Replacements in a minibinder against a Eubacteriales zinc ribbon protein

The target was a zinc ribbon domain-containing protein from Eubacteriales.

Target sequence: MVMDQRVNDVLERMRQTAAQAAQAMGKAANAASKKTNELVSSTKVNLQIFELKNDIEALYKEVGRSVYMAHTGETVDPQEIDGKIAQIDEKVARLSCLQEELERQWPGKRCPACGKVCQPEDAFCRFCGQRL

Starting binder: GNEKEIEIKGVEEKDGLKINVVPQGTKRGDHIMVFFVIKVKGKPSFMTVFIDLKENEVEVEAVEIDEDYADEIADVGAKALVKSLKILLN

Predicted structure:
């Protein structure tokens, strides 16, 4: 990753803040460590989730506005509403896929039965009981 | 290893500049992830802080940092992180 010096300064300040806050609360954390490539991709996945959630909310508002307009007697094209609902369906499905990708980026092992991320030391899924 | 989640919505100010910050944090056992959306004049910056309390590690990643306001973003982000950690760790 190519980063500007100012961006590096932001990252270092945040890293040091996290370590200092954890230490103040009786936890041990070091400011200087970097983790695996899995963490490096988390911001991109979260960004995509953030954008999708905003898109879905905007579509919800558009559908709600159209329904209210029909209630007040204004002309509303039913195919336009159906088109927006189809867009919502597509984005909700994609959101689910990205949420699963984010779950895979958490440290730990994924339960083969329920898909939830369990702790590395778990012999059984703490959510559904599946042997890990 | 219990799961704990937060979302804090707020506006922070630095030197008269309003900065919208929304941290979304999750704690799962000894791991914490906090995702930040920080907007300055409508332009967003995105960061993720990951803390491994067991291995004593901290990682930070950023995407699309608005370099024109990097100092302000760092100041506001650090304050929001402290608030998030106070909730997630207690």
């Amino acid at each position: 990753m190519v980063m500007d010096q100012r961006v590096n300064d932001v990252l270092e300040r945040m890293r040091q803040t996290a370590a200092q806050a954890a230490q103040a609360m009786g936890k041990a954390a070091n400011a200087a460590s970097k983790k695996t490539n899995e963490l490096v991709s988390s911001t991109k996945v979260n960004l995509q989730i953030f954008e999708l959630k905003n898109d879905i909310e905007a579509l919800y508002k558009e559908v709600g506005r159209s329904v209210y307009m029909a209630h007040t007697g204004e002309t509303v094209d039913p195919q336009e509403i159906d088109g927006k609902i189809a867009q919502i369906d597509e984005k909700v499905a994609r959101l689910s896929c990205l949420q699963e990708e984010l779950e895979r980026q958490w440290p730990g092992k994924r339960c083969p039965a329920c898909g939830k991320v369990c702790q590395p030391e778990d012999a059984f899924c703490r959510f559904c009981g599946q042997r890990l | 290893g219990n799961e704990k989640e937060i979302e804090i919505k707020g506006v922070e100010e630095k030197d008269g500049l309003k900065i919208n910050v929304v941290p979304q944090g999750t704690k799962r056992g000894d791991h914490i992830m906090v995702f930040f959306v920080i907007k300055v004049k409508g332009k967003p910056s995105f960061m993720t802080v990951f803390i491994d309390l067991k291995e004593n590690e901290v990682e930070v990643e950023a995407v699309e940092i608005d370099e024109d306001y990097a100092d302000e973003i760092a100041d506001v982000g650090a304050k929001a992180l402290v608030k998030s950690l106070k909730i997630l760790l207690n």

All structures and binding outcomes here were predictions, with no experimental measurement behind them.

1. The starting binder, the first parent, received histidine in place of Phe35 and tyrosine in place of Phe46. These strand residues had touched the target's Asn46 and its Leu47 and Phe50, respectively. The mutant was expected to bind less tightly. His35 kept its contact, while Tyr46 lost target Phe50. More polar rings may have suited this largely hydrophobic patch poorly.

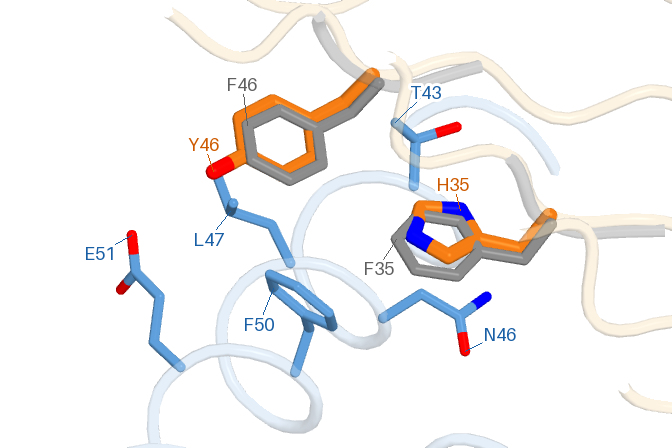
His35 and Tyr46 near target Asn46, Leu47 and Phe50, with old side chains gray, new ones orange and target residues blue. Here and below, any dashes link polar atoms that lie close in one sampled model; the discussion ignores those that don't recur across predictions.

2. Two loop replacements put tyrosine in place of Gly29, which had grazed target Gln119, and phenylalanine in place of Glu67, which had met target Asp4, Arg6 and Val7. Predicted binding was about level with the parent's. Tyr29 hydrogen-bonded to the backbone of target Val117, and Phe67 packed against target Met3, Arg6 and Val7. These new contacts brought no evident net gain.

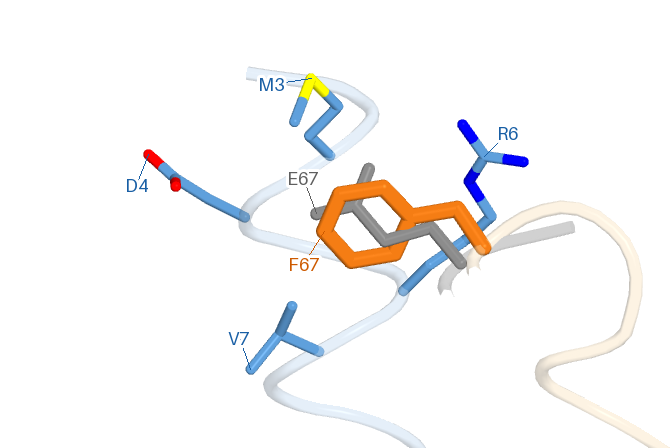
Phenylalanine in place of Glu67, with target Met3, Asp4, Arg6 and Val7.

3. Leucine went in place of Glu67, and arginine in place of Leu89, a helix residue resting on target Met25 and Lys27. The predicted effect was neutral. Leu67 touched target Asp4 and Arg6, while Arg89 kept only Met25. Again, removing the negative charge beside target Asp4 showed no benefit, suggesting that position 67 was permissive.

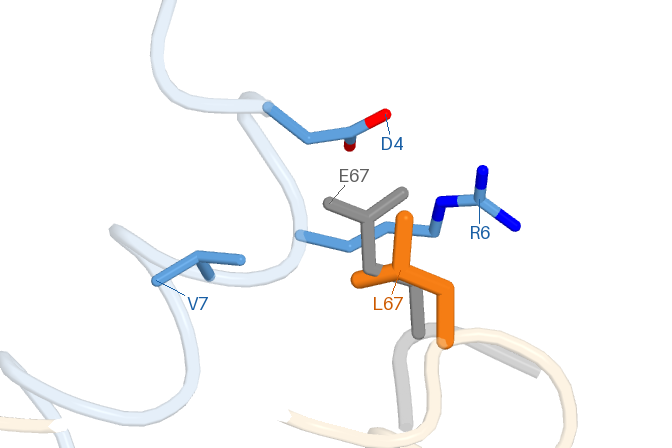
Leucine in place of Glu67, with target Asp4, Arg6 and Val7.

4. This mutant had glutamate in place of Ile32, which had brushed target Trp106, and leucine in place of Phe50, which had lain against target Pro107. Its predicted affinity was severely compromised, and no reliable complex emerged. A charge in a hydrophobic stretch of strand may have disturbed the fold, or the aromatic ring may have been missed.

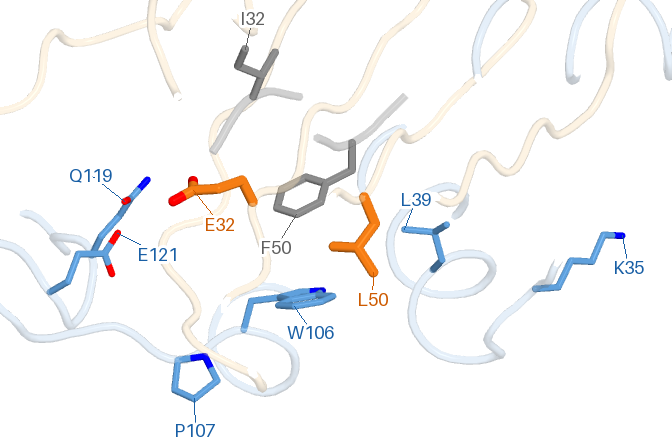
Glu32 and Leu50, with target residues including Leu39, Trp106 and Pro107.

5. Alanine went in place of Val63, a strand residue touching target Thr43, and tyrosine in place of Leu81, a helix residue against target Met14, Thr17 and Ala18. The binder was predicted to hold the target less tightly, and its placement was uncertain. Tyrosine may have fitted the leucine's site poorly, though the shortened side chain at 63 could also have mattered.

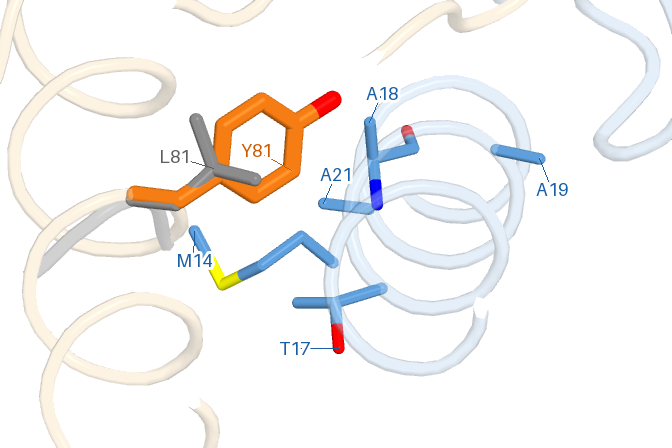
Tyrosine in place of Leu81, laid onto the parent's pose near target Met14, Thr17 and Ala18.

6. With glutamate in place of Phe46, which had contacted target Leu47 and Phe50, and methionine in place of Ile65, a loop residue on target Val7, the binder was expected to bind about as tightly. Met65 reached target Val10 as well. Glu46 lost target Phe50, but binder Val22 and Phe35 picked it up, perhaps compensating. The ring at 46 was apparently dispensable here.

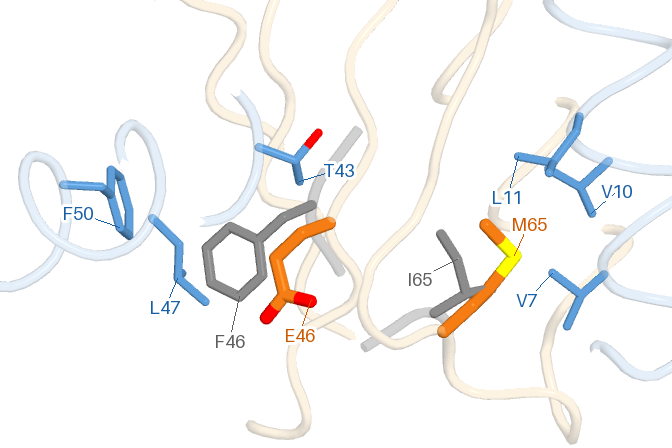
Glu46 and Met65, with target Val7, Val10, Leu47 and Phe50.

7. Glutamate went in place of Phe50, the neighbor of target Pro107, and tryptophan in place of Leu85, a helix residue skimming target Ala18, Ala21 and Met25. Computed binding went down. Glu50 hydrogen-bonded to target Ser42, and Trp85 packed on target Ala21 and Ala22, while binder Lys86 lost target Met25. Both mutants lacking binder Phe50 had now fared poorly, hinting that its ring mattered.

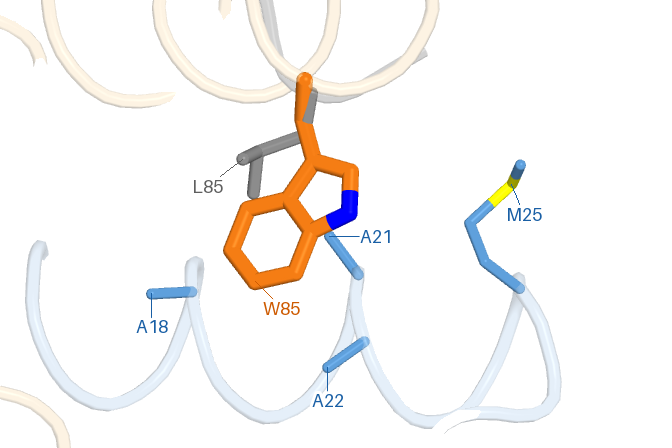
Tryptophan in place of Leu85, with target Ala18, Ala21, Ala22 and Met25.

8. Alanine went in place of Val60, a strand residue against target Leu11, Met14 and Arg15, and serine in place of Ala78, a helix residue on target Thr17. The predicted effect was an improvement, and this mutant became the parent. Ser78 added a hydrogen bond to Thr17, and Ala60 gave up Met14, which binder Val49 now touched. The new bond, closer seating against the target helix, or both may have helped.

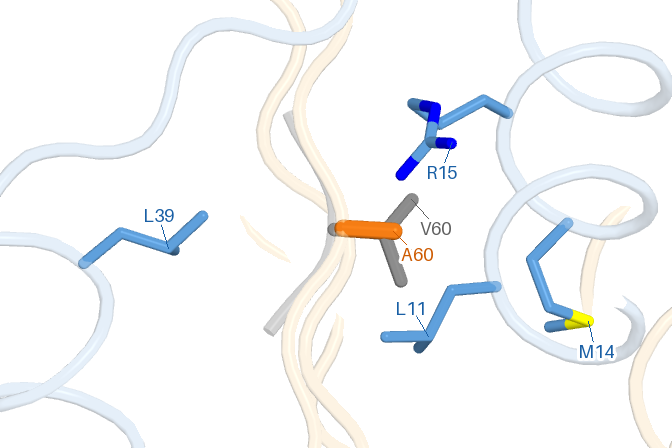
Alanine in place of Val60, with target Leu11, Met14 and Arg15.

9. The new parent received tyrosine in place of Arg28, a strand residue that had formed a salt bridge with target Glu103 and packed on target Trp106, and alanine in place of Asp71, which had scarcely reached target Arg13. Modelled affinity was compromised. Tyr28 touched target Trp106 and Val117, and Ala71 remained marginal. The lost salt bridge was the likelier cause.

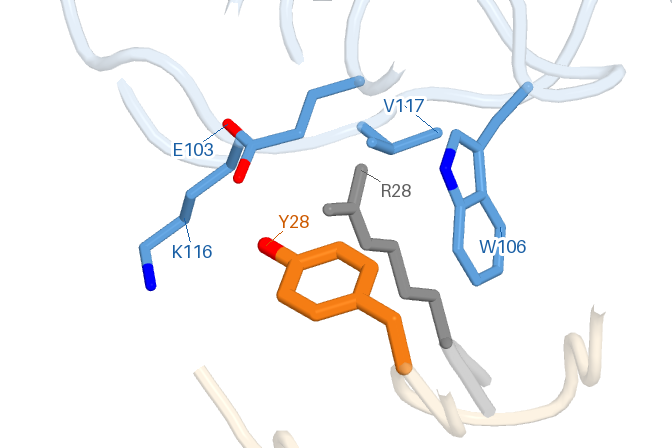
Tyrosine in place of Arg28, with target Glu103, Trp106 and Val117.

10. Glutamine went in place of Arg28, and aspartate in place of Asn56, a strand residue that had touched target Ala28 and made a backbone hydrogen bond with target Asn30. The binder was predicted to bind less tightly. Gln28 kept target Trp106 but not Glu103, and Asp56 lost the backbone bond. As in mutant 9, an uncharged residue seemed a poor substitute for arginine.

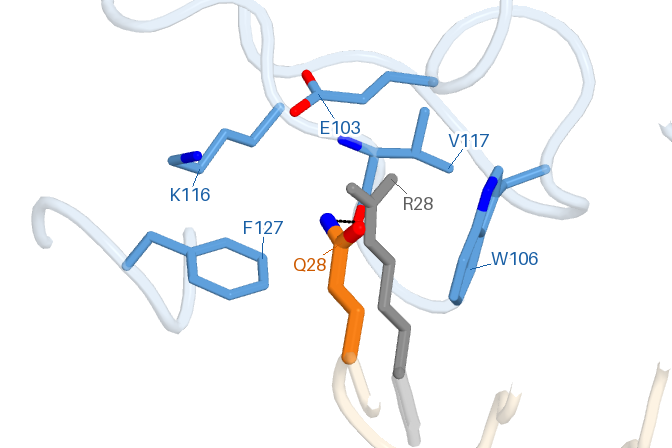
Glutamine in place of Arg28, with target Glu103, Trp106 and Phe127.

11. With arginine in place of Asp30, a loop residue without a steady target contact, and threonine in place of Ile65, which had covered target Val7, the binder was expected to bind far less tightly. No dependable pose was found. A smaller, polar residue may have left Val7 poorly covered, although the charge reversal could also have contributed.

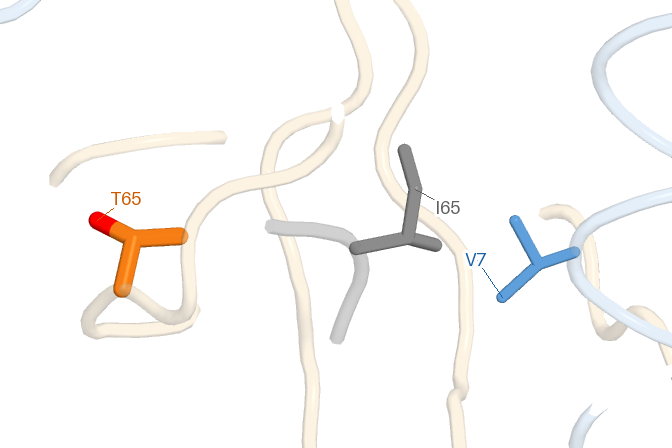
Threonine in place of Ile65, laid onto the parent's pose beside target Val7.

12. Threonine went in place of Val58, a strand residue against target Arg15, Ala18 and Ala19, and arginine in place of Leu85, which now touched Ala18 too. Predicted binding fell steeply, leaving no trustworthy complex. Both replacements brought polar groups to an alanine-rich helix face that probably offered them few partners.

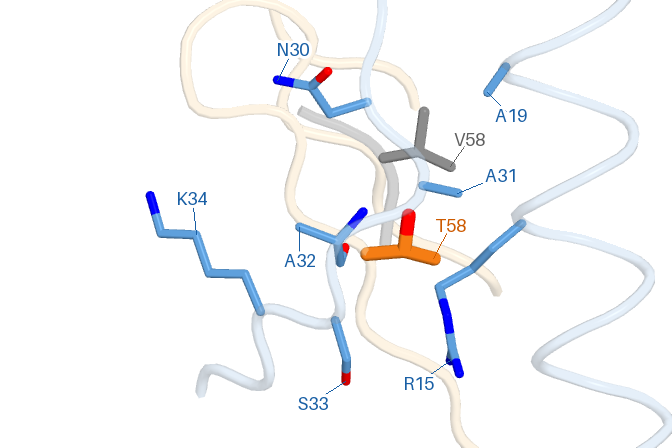
Threonine in place of Val58, laid onto the parent's pose near target Arg15, Ala19 and Asn30.

13. Glutamate went in place of Leu53, a loop residue against target Lys27, and valine in place of Ile65, the partner of target Val7. The predicted effect was a large reduction, with no credible pose. Position 65 may have needed reach, since methionine had been tolerated and both shorter residues accompanied steep losses. Losing the leucine's packing was another possible cause.

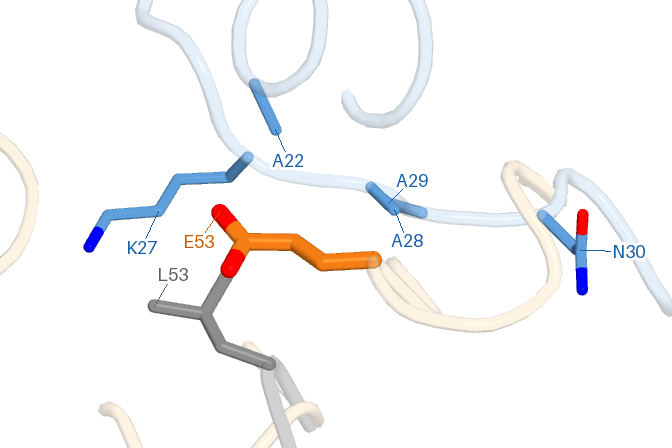
Glutamate in place of Leu53, laid onto the parent's pose near target Ala22, Lys27 and Ala28.

14. Glutamine went in place of Glu59, a strand residue hydrogen-bonded to the backbone of target Lys34 and Lys35, and methionine in place of Ala70, a helix residue on target Arg6. Predicted affinity was roughly conserved. Gln59 bonded to target Thr36 instead, and Met70 added target Val10. Gains and losses may have canceled.

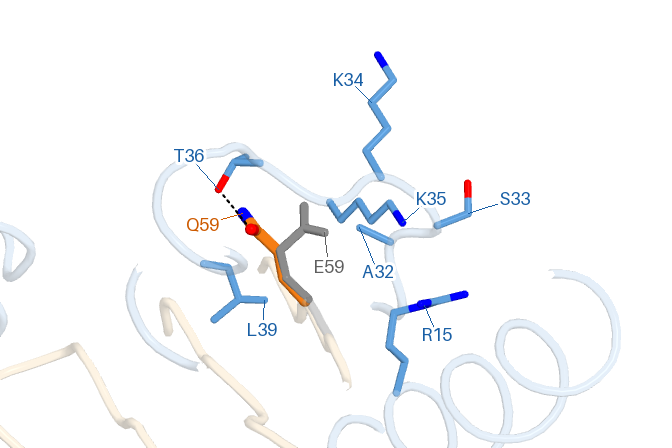
Glutamine in place of Glu59, with target Lys34, Lys35 and Thr36.

15. Serine went in place of Gly1, which had no lasting target contact, and lysine in place of Met33, a strand residue touching target Ser42 and Trp106. The mutant was predicted to bind more tightly and became the parent. Ser1 only grazed target Arg126, and Lys33 kept Trp106 alone. Lysine can interact favorably with an aromatic ring, but the contacts did not clearly explain the gain.

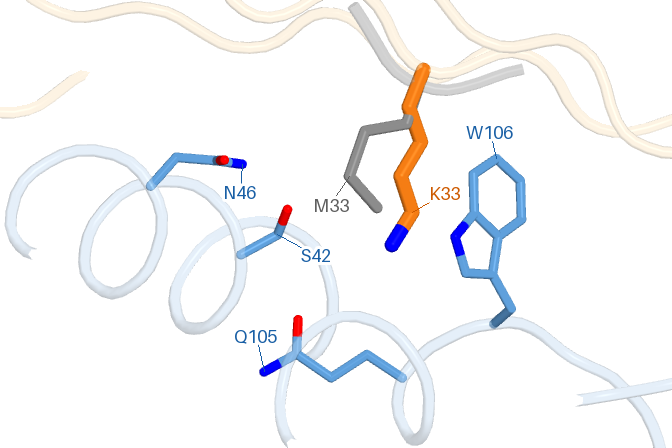
Lysine in place of Met33, with target Ser42, Asn46 and Trp106.

16. With glutamate in place of both Thr26, a strand residue on target Trp106, and Val63, now against target Thr43 and Leu47, the binder was expected to bind more tightly. This mutant became the parent. Glu26 kept Trp106, while Glu63 touched target Thr43 and Lys44, whose charge may have suited it. Binder Arg28 and Glu61 also gained hydrogen bonds to the backbone of target Val117 and Ser42, respectively.

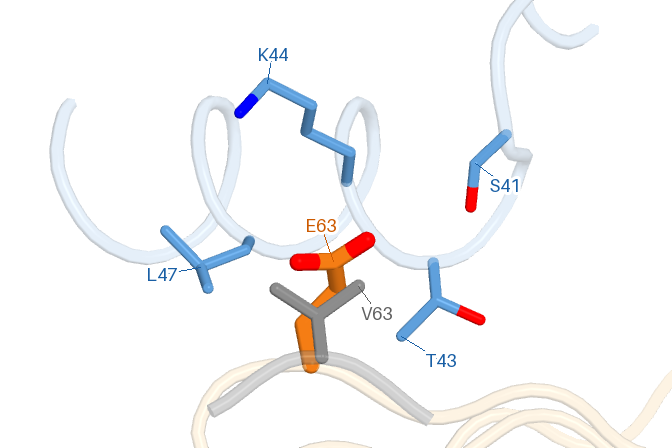
Glutamate in place of Val63, with target Thr43, Lys44 and Leu47.

17. Isoleucine went in place of Glu64, a loop residue touching target Leu47 near the like-charged Glu51, and histidine in place of Leu81, still against target Met14, Thr17 and Ala18. Computed binding dropped. Ile64 made no stable contact, and His81 lost Thr17. Together with mutant 5, this suggested that polar rings suited position 81 less well than leucine.

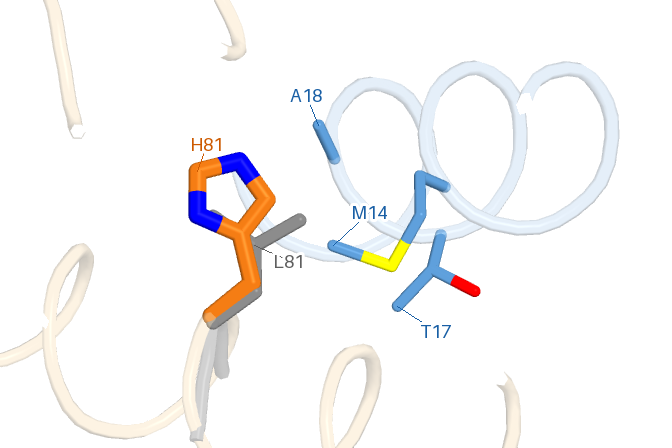
Histidine in place of Leu81, with target Met14, Thr17 and Ala18.

18. Aspartate went in place of Glu3, a loop residue that had paired with target Arg126 and touched Phe127, and lysine in place of Asn56, the partner of target Ala28 and Asn30. The predicted effect was neutral. Asp3 lost Phe127 but kept the salt bridge, and Lys56 kept the asparagine's contacts, including the backbone bond, which probably explained the tolerance.

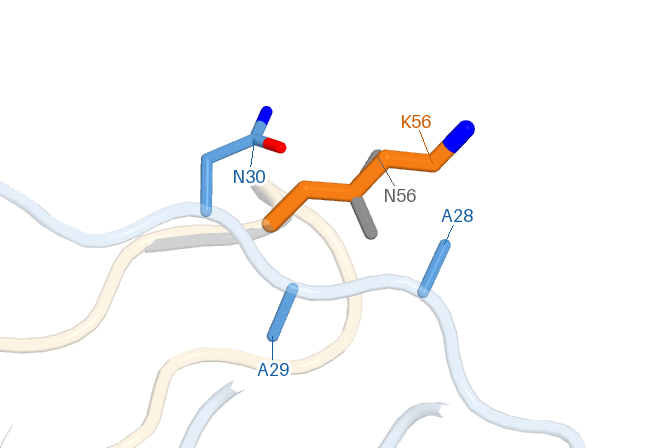
Lysine in place of Asn56, with target Ala28, Ala29 and Asn30.

Mutant 16 was the best overall, carrying Ser1, Glu26, Lys33, Ala60, Glu63 and Ser78. It had a confidently modelled interface and was predicted to bind far better than the starting binder.

Final binder: SNEKEIEIKGVEEKDGLKINVVPQGEKRGDHIKVFFVIKVKGKPSFMTVFIDLKENEVEAEAEEIDEDYADEIADVGSKALVKSLKILLN

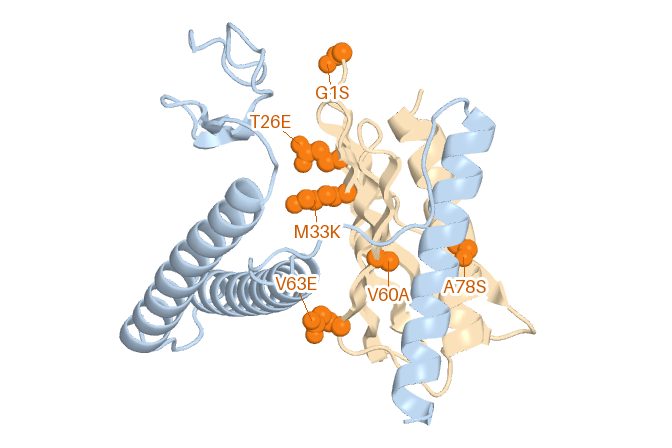
The final complex, with the target pale blue, the binder pale orange and side chains differing from the start as orange spheres.

Because replacements came in pairs, preferences at single positions remained inferences. Along the target helix from Val7 to Met25 and the loop just beyond, the predictions favored aliphatic packing from binder Leu53, Val58, Ile65 and Leu81, with leucine also retained at 85. They also favored a small residue at 60 together with a serine at 78 that bonded to target Thr17.

Around target Glu103 and Trp106, they favored binder Arg28 for its salt bridge, with Glu26 and Lys33 against the tryptophan. Near target Ser42 to Lys44, they favored keeping binder Phe50, the hydrogen bonds of Glu61, and glutamate at 63. Binder position 67 tolerated varied side chains, and extra peripheral contacts did not by themselves improve predicted binding. The changes to avoid were removing the charge at 28, shortening residue 65, placing polar rings at 81, and putting polar or charged groups at 32, 50, 53, 58 or 85.